Engineer: The surface this minibinder covers on its target, a bacterial ATPase, is mostly loops and helical stretches, mixing aromatic and charged side chains.

Target: MATTSDTSVRREVVVNAPVERAFAVFTERFDTWWPRDFQIAERPAQVFVMEPRAGGRWYERAADGTECEWGEVLAWEPPSRLLLAWRISASWQYDPGLLTEVDVRFTDAGDGRTRVVLEHRGLEQYGAEAGRMTGTFGSDGGWSRVLAGYAAVVSR

Starting binder: GIVVVRAVLQPPAFRDSSGRARPPADLTVEIDRDSGRSREEQVEDLVEQAIAQLRERGELTPDIDEELLRYNLRSFLGWVLDEAMAQ

Here is the predicted structure of the unmutated complex.
């Protein structure tokens, strides 16, 4: 059942790869598919980083070495589950007191394919801005665009 | 043929020089599906169309970091172009 609410966004894709590859591309090749205009800092990002462990960082780094935190890896359960803290405020700045969660699950869909389900939860933490942020993440240019880019890289 | 595409540039891709995100910006760009130009050339054309619209509407105030905006526009409008070409 698809979940539609002003406190979460759920999207899914089916990719032509087994679960181990789907997870590896999502995580180890994160930088190759994350849209560049989704960078948060005041400078062009040179690289987007997701550290491969629970407690690892999720961030971007500019060419001059300056980093902008996005959050952290809350759960690292290859090949089936990744849970990320997204701590970017409604004003698009890192806020360590803000917790929203991006839960990504990878399940075998048969025939060498994987179903990847992403759910961004906890959007009520945005308070008065929850509807606007949910609308942004749920728009065609939000998580749907992100997952389409991911799927394209997986299929290479 | 010419396709007219309406797109909304979302925060944080549009910022002032202090790094503060600006409100979403509505853009209307023209894509020639039969142009024969490279993807890179087509994307640069869309970036220039977007910049021209923002400037005409007074939305490119002196505090806008145009280098960062162009960086973000290349990514965003590359996606818009790819979607339009995949019709």
């Amino acid at each position: 059942m698809a979940t539609t609410s002003d406190t979460s966004v759920r999207r899914e894709v089916v990719v032509n790869a087994p679960v181990e590859r789907a997870f590896a591309v999502f995580t180890e090749r994160f930088d190759t598919w994350w849209p560049r205009d989704f960078q948060i800092a005041e400078r062009p990002a040179q690289v987007f980083v997701m550290e491969p462990r629970a407690g690892g960082r999720w961030y971007e780094r500019a060419a001059d070495g300056t980093e902008c935190e996005w959050g952290e890896v809350l759960a690292w359960e290859p090949p089936s589950r990744l849970l990320l803290a997204w701590r970017i405020s409604a004003s698009w700045q890192y806020d360590p007191g803000l917790l929203t969660e991006v839960d990504v699950r990878f399940t075998d869909a048969g025939d060498g394919r994987t179903r990847v389900v992403l759910e961004h939860r906890g959007l009520e933490q945005y308070g008065a801005e929850a509807g606007r942020m949910t609308g942004t993440f749920g728009s065609d240019g939000g998580w749907s665009r992100v997952l389409a880019g991911y799927a394209a890289v997986v299929s290479r | 043929g010419i396709v007219v595409v309406r797109a909304v540039l979302q925060p944080p891709a549009f910022r002032d020089s202090s790094g503060r995100a600006r409100p979403p910006a509505d853009l209307t760009v023209e894509i020639d599906r039969d142009s024969g130009r490279s993807r890179e050339e087509q994307v640069e054309d869309l970036v220039e169309q977007a910049i021209a619209q923002l400037r005409e509407r007074g939305e490119l105030t002196p505090d806008i970091d145009e280098e960062l905006l162009r960086y973000n526009l290349r990514s965003f409008l590359g996606w818009v172009l790819d979607e339009a070409m995949a019709q």

Analyst: Every structure here, and every gain, loss or tie, is a computed estimate rather than a measurement. Initially, the binder's loop rests Pro11 and Pro12 on target Trp92. Its second helix lays Leu68, Tyr71, Asn72 and Ser75 along the target's Arg36 to Ala45 stretch, with binder Trp79 against target Asp140, Gly141 and Arg145.

Engineer: How does a trial with P11K and E40D compare with the start?

Analyst: It ranks higher and becomes the current lead. Lys11 keeps proline's contact with target Trp92, adds Phe38 and hydrogen-bonds to the Gln39 backbone. Binder Arg15 also gains a salt bridge to target Glu42. Position 40, in the first helix, has no lasting target contact either way, so lysine is the likelier contributor, though neither swap is isolated.

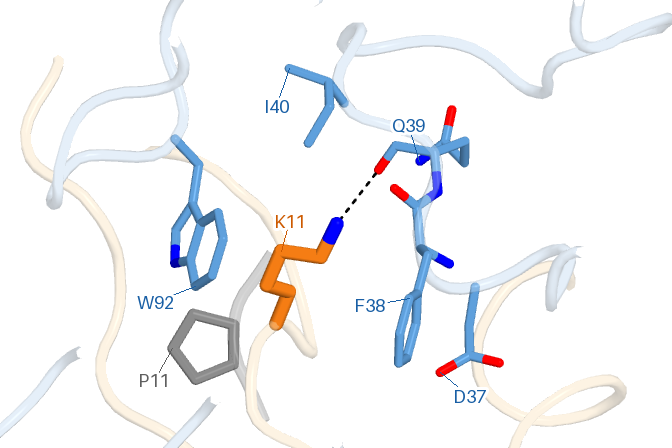
P11K near target Phe38, Gln39 and Trp92, with the old side chain gray, the new one orange and target residues blue. These views use one predicted model apiece and draw its polar contacts as dashes; the text counts only contacts that most of the models share.

Engineer: What about A21L, Y71W and W79D on that design?

Analyst: They rank far lower, with no reliable pose to inspect. Previously, loop residue Ala21 touched target Ser91, Tyr71 lay against Arg36, Gln39 and Pro44, and Trp79 covered Asp140. Aspartate might be repelled there, and tryptophan lacks tyrosine's hydroxyl, but the cause is unresolved.

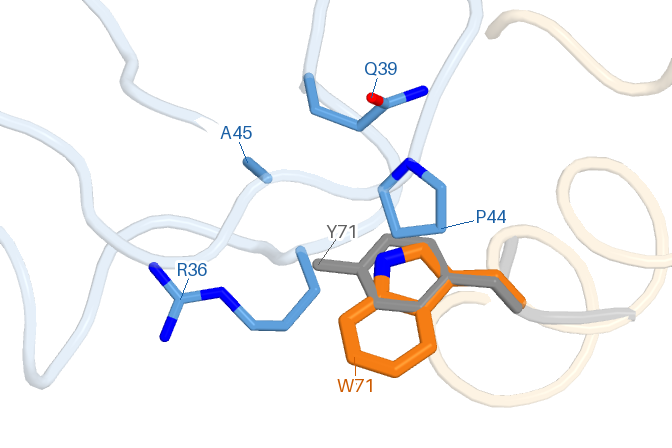
Y71W laid onto the earlier pose, beside target Arg36, Gln39, Pro44 and Ala45.

Engineer: And K11R with N72Q?

Analyst: That pair ranks far lower, and its placement is uncertain. Lys11 had fitted against target Phe38 and Trp92, and Asn72 against Asp37. Both swaps preserve chemical character while enlarging the side chain, so fit may matter at one or both sites.

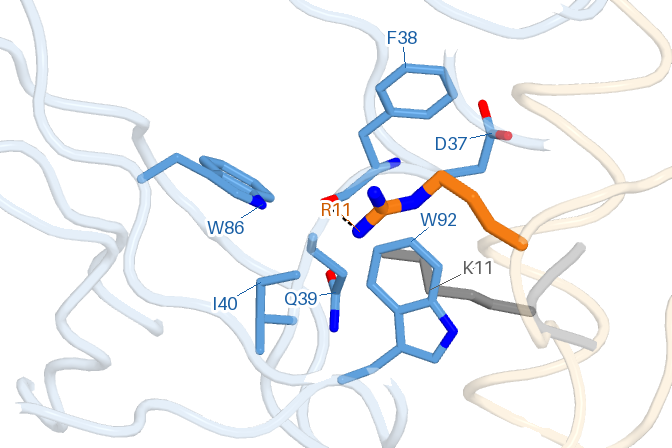
K11R near target Asp37, Phe38, Gln39 and Trp92.

Engineer: How do F14I and W79T fare?

Analyst: Far lower, again without a dependable pose. Phe14, in the loop, had no regular target contact, whereas Trp79 spanned Asp140, Gly141 and Arg145. Threonine probably cannot replace that broad ring, although Phe14 could matter for the loop's shape.

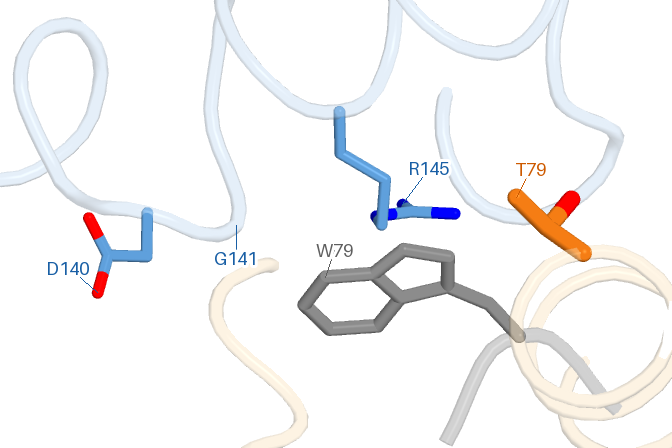
W79T beside target Asp140, Gly141 and Arg145.

Engineer: What happens with L9P, Q10M and A13L in the loop?

Analyst: The design ranks higher, and all three swaps join P11K and E40D in the current lead. Gln10 hydrogen-bonded to target Thr136; Met10 gives up that bond but packs against Phe38, Trp92, Thr136, Gly141 and Gly142. A flexible, nonpolar chain plausibly suits this aromatic and glycine-lined patch. Pro9 makes no lasting contact and Leu13 only grazes Asp37, but either could shape the loop. The gain comes despite Arg15 losing its salt bridge.

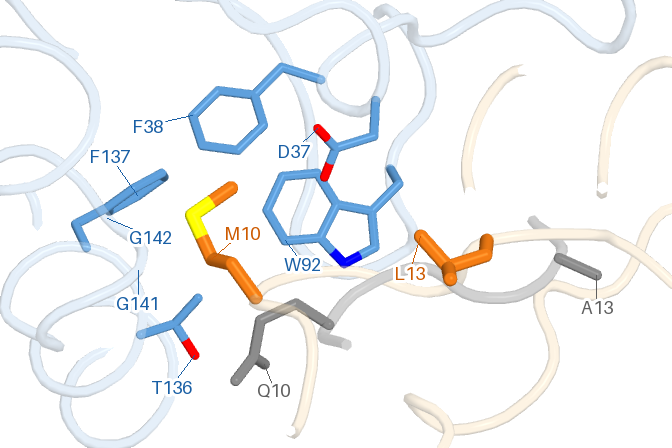
Q10M and A13L with target Asp37, Phe38, Trp92, Thr136, Gly141 and Gly142.

Engineer: Suppose L13A accompanies A21Q.

Analyst: The result ranks lower. Ala13 loses leucine's light touch on target Asp37, while Gln21 reaches Ser91 and Trp92, where alanine only brushed Ser91. Binder Asn72 stops packing against target Gln39, but Arg15 regains its salt bridge, so the contacts give no clear explanation.

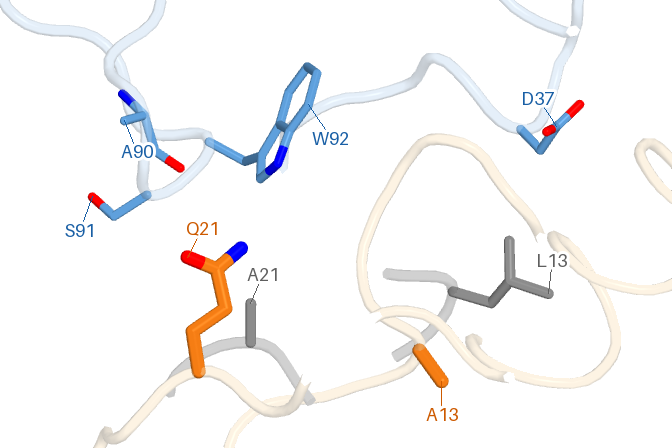
A21Q and L13A near target Asp37, Ser91 and Trp92.

Engineer: Where do M10P and Y71R land?

Analyst: Lower than the current lead. Pro10 retains only target Phe38 and Gly141 from methionine's patch. Arg71 keeps tyrosine's hydrogen bond to the Ala45 backbone, but brings a positive charge close to target Arg36. Reduced packing and repulsion could both contribute.

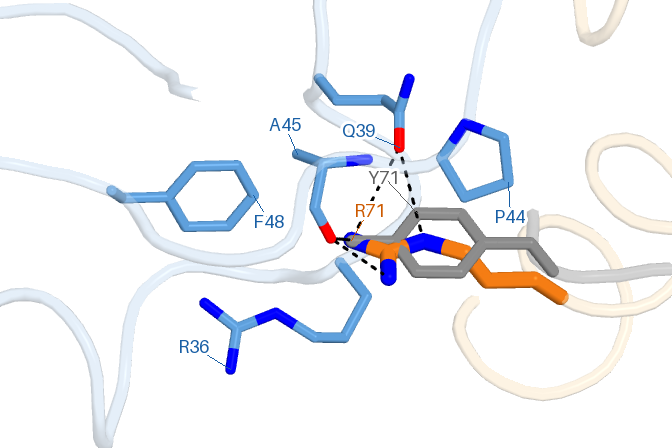
Y71R beside target Arg36, Gln39, Pro44 and Ala45.

Engineer: What do K11E, A21G and L68F do together?

Analyst: They drop the design far down the ranking. Glu11 still lies against target Phe38 and Trp92, but lacks lysine's hydrogen bonds to the Asp37 and Gln39 backbone; a carboxylate cannot donate to backbone carbonyls. Gly21 leaves Ser91. Phe68 adds Gln39 to leucine's contacts and may crowd binder Tyr71, which loses its hold on Gln39 and Ala45.

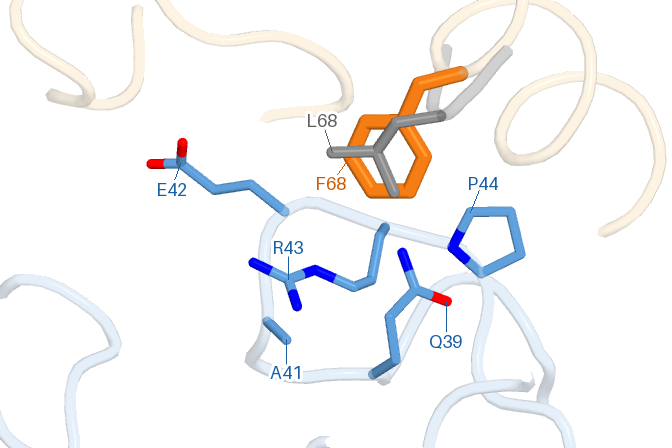
L68F against target Gln39, Glu42, Arg43 and Pro44.

Engineer: How about N72S and F76L in the second helix?

Analyst: This trial ranks far lower. Ser72 still touches target Asp37 but loses asparagine's packing and hydrogen bond with Gln39. Leu76 merely skims Asp37 and Arg145, whereas phenylalanine sat against Asp37. Both smaller side chains seem to leave this area underfilled.

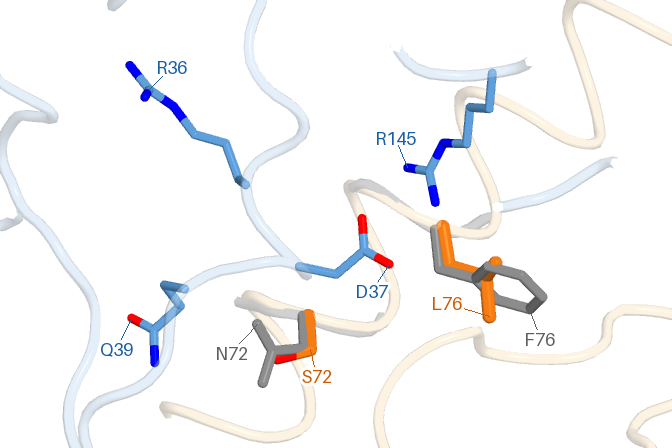
N72S and F76L near target Asp37, Gln39 and Arg145.

Engineer: And R15K paired with S75Q?

Analyst: Their ranking is far lower. Lys15 forms a salt bridge with target Glu42 but loses arginine's bond to the Trp92 backbone. Ser75 hydrogen-bonded to Arg36, Asp37 and Arg145; Gln75 keeps the packing but none of those bonds. Binder Tyr71 also comes away from target Ala45, suggesting that glutamine may hold the helix too far out.

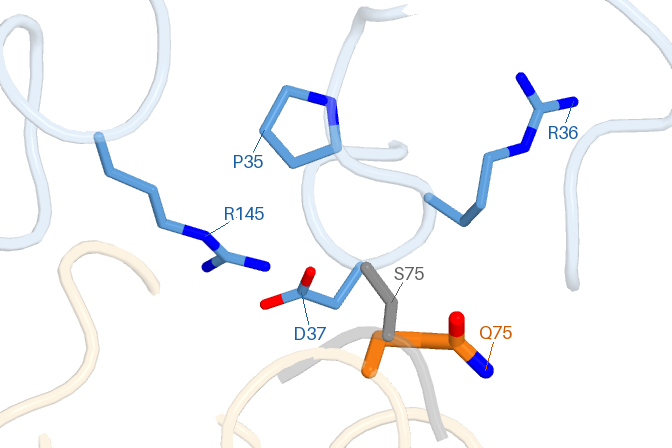
S75Q beside target Arg36, Asp37 and Arg145.

Engineer: What comes of M10I and N72Y?

Analyst: A large fall in rank. Branched Ile10 keeps most of methionine's patch but misses target Trp92. Tyr72 exchanges the hydrogen bond to Gln39 for one to the Ala41 backbone, while binder Tyr71 and Phe76 lose target Ala45 and Asp37, respectively. The larger ring may unsettle its neighbors.

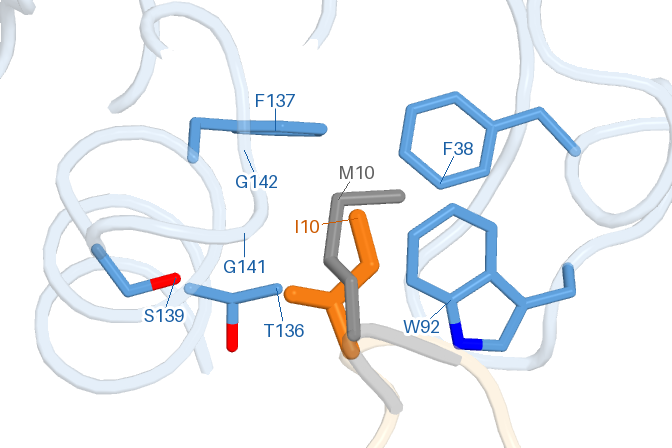
M10I among target Phe38, Trp92, Thr136, Gly141 and Gly142.

Engineer: How does G19K with L68M compare?

Analyst: It ranks lower. In the loop, Gly19 brushed target Glu42 and Gln93, while Lys19 finds no regular partner. Met68 keeps leucine's contacts and extends to Gln39, as binder Asn72 loses its grip on that residue. Methionine may intrude there, or the loop may need glycine's flexibility.

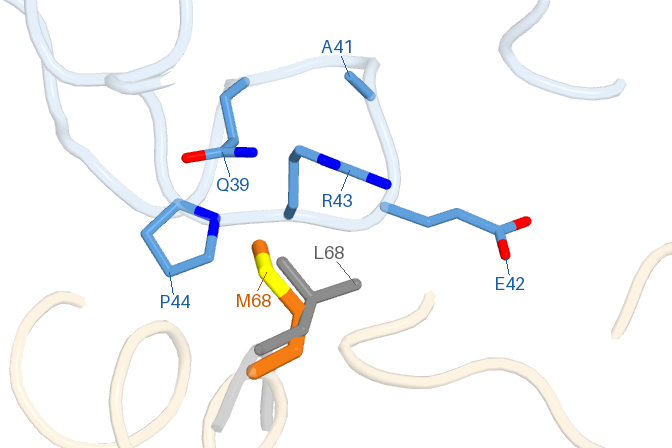
L68M against target Gln39, Glu42, Arg43 and Pro44.

Engineer: What about R15T, S75Q and W79E?

Analyst: The combination ranks far lower and yields no trustworthy pose. It replaces the arginine bonded to target Trp92, the serine bonded to Arg36, Asp37 and Arg145, and the ring covering Asp140. Glutamate could be repelled by that aspartate, but the effects cannot be separated.

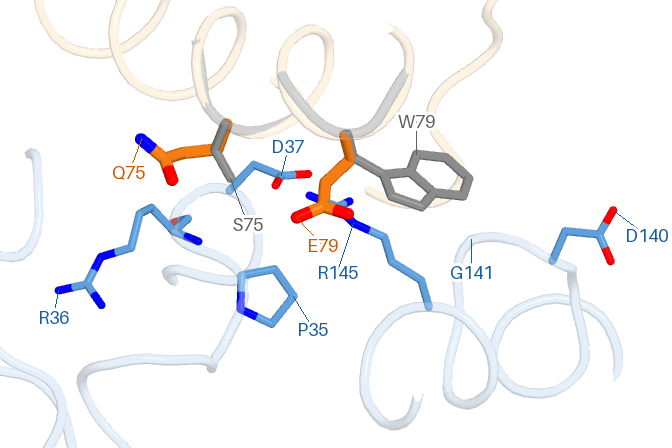
S75Q and W79E laid onto the earlier pose, near target Arg36, Asp37, Asp140 and Arg145.

Engineer: And A21G with E67Q?

Analyst: The ranking is about the same, so the current lead stays. Gly21 gives up a faint contact with target Ser91, and helix residue Gln67 rests on Pro44 as glutamate did. Neither the methyl group nor the charge appears essential, which points toward K11E or L68F in the earlier trial containing A21G.

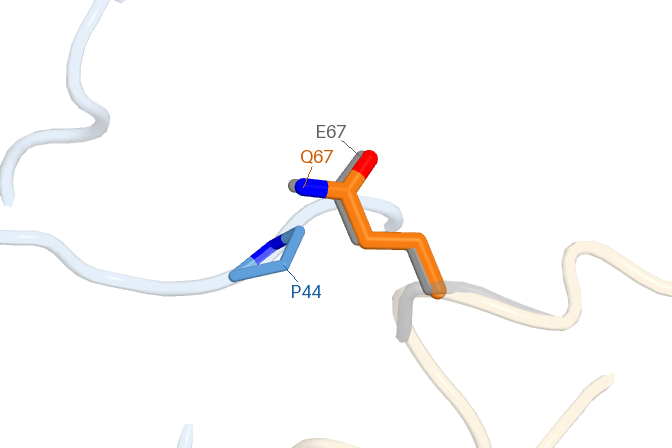
E67Q beside target Pro44.

Engineer: How do M10Q, K11Q and E83L turn out?

Analyst: They rank lower. Gln10 leaves methionine's patch and touches target Ser139 instead. Gln11 retains the aromatic contacts and the Asp37 backbone bond, but loses the bond to Gln39. Position 83 stays clear of the target with either residue, so the loop swaps are the likelier cause.

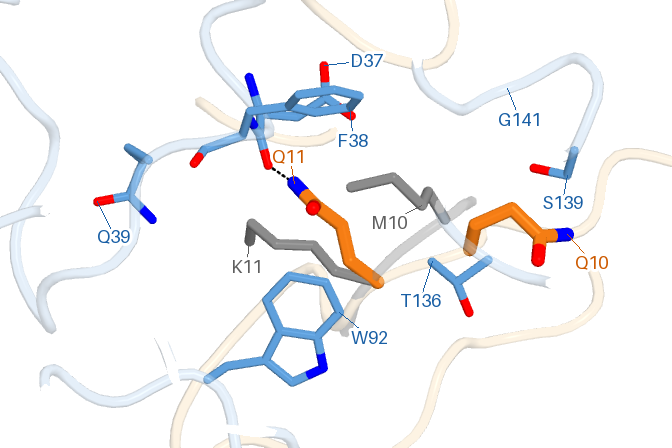
M10Q and K11Q near target Asp37, Phe38, Gln39, Trp92 and Ser139.

Engineer: What is the outcome of K11H and Y71N?

Analyst: A far lower rank. His11 preserves lysine's packing and backbone bonds, but Asn71 hardly reaches target Pro44 and loses Arg36, Gln39 and Ala45. Binder Leu68 and Asn72 shed contacts too. That suggests the missing tyrosine matters most, without establishing that histidine is harmless.

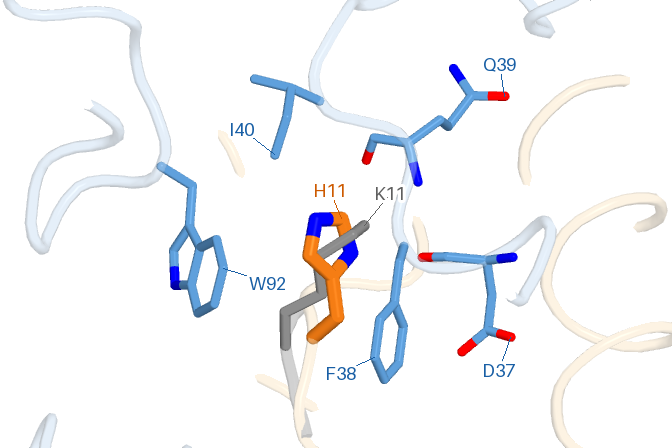
K11H near target Asp37, Phe38, Gln39 and Trp92.

Engineer: And M10L with K11G?

Analyst: These rank far lower. Leu10 picks up target Phe137 but loses Trp92 and Gly141. Gly11, having no side chain, gives up lysine's bonds and only skims its former partners. New contacts from binder Pro12 and Pro24 suggest that the loop resettles without making up the loss.

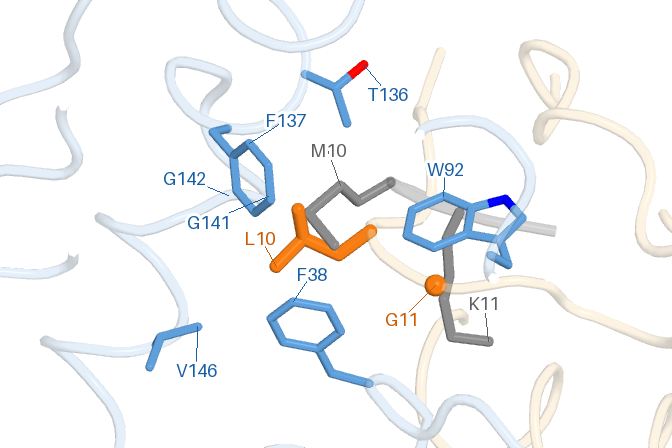
M10L and K11G near target Phe38, Trp92, Phe137 and Gly141.

Engineer: Which design is best overall?

Analyst: The one carrying L9P, Q10M, P11K, A13L and E40D. It ranks far higher than the start and has a confidently predicted interface.

Final binder: GIVVVRAVPMKPLFRDSSGRARPPADLTVEIDRDSGRSRDEQVEDLVEQAIAQLRERGELTPDIDEELLRYNLRSFLGWVLDEAMAQ

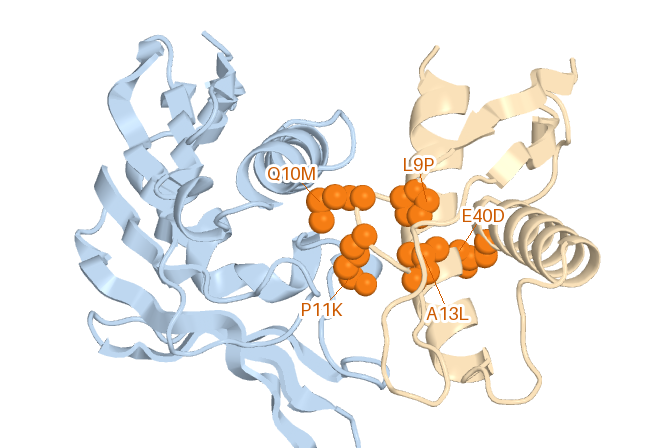
The whole final complex, with the target pale blue, the binder pale orange and side chains that differ from the start as orange spheres.

Engineer: So what does this target want from a binder?

Analyst: In the loop, the predictions favor a flexible, nonpolar methionine at 10, reaching both target Phe38 and Trp92, and lysine at 11, packing on those rings while bonding to the nearby backbone. Binder Pro12 and Arg15 complete the hold on Trp92.

Along the helix, they favor Leu68 over target Glu42 to Pro44, Tyr71 spanning Arg36 to Ala45, and Asn72 bonding to Gln39. Position 75 appears to need a small hydrogen-bonding serine by target Asp37 and Arg145, followed by aromatic cover from binder Phe76 and Trp79. Glycine at 21 with glutamine at 67 is tolerated.

Because the swaps come in groups, individual preferences remain inferences. The predictions argue against branched side chains at 10, acids at 11 or 79, positive charge at 71, extra bulk at 68, 72 or 75, and shrinking the helix's aromatics. They also give little reason to chase the salt bridge to target Glu42, which appears in several lower-ranking designs and is absent from the best.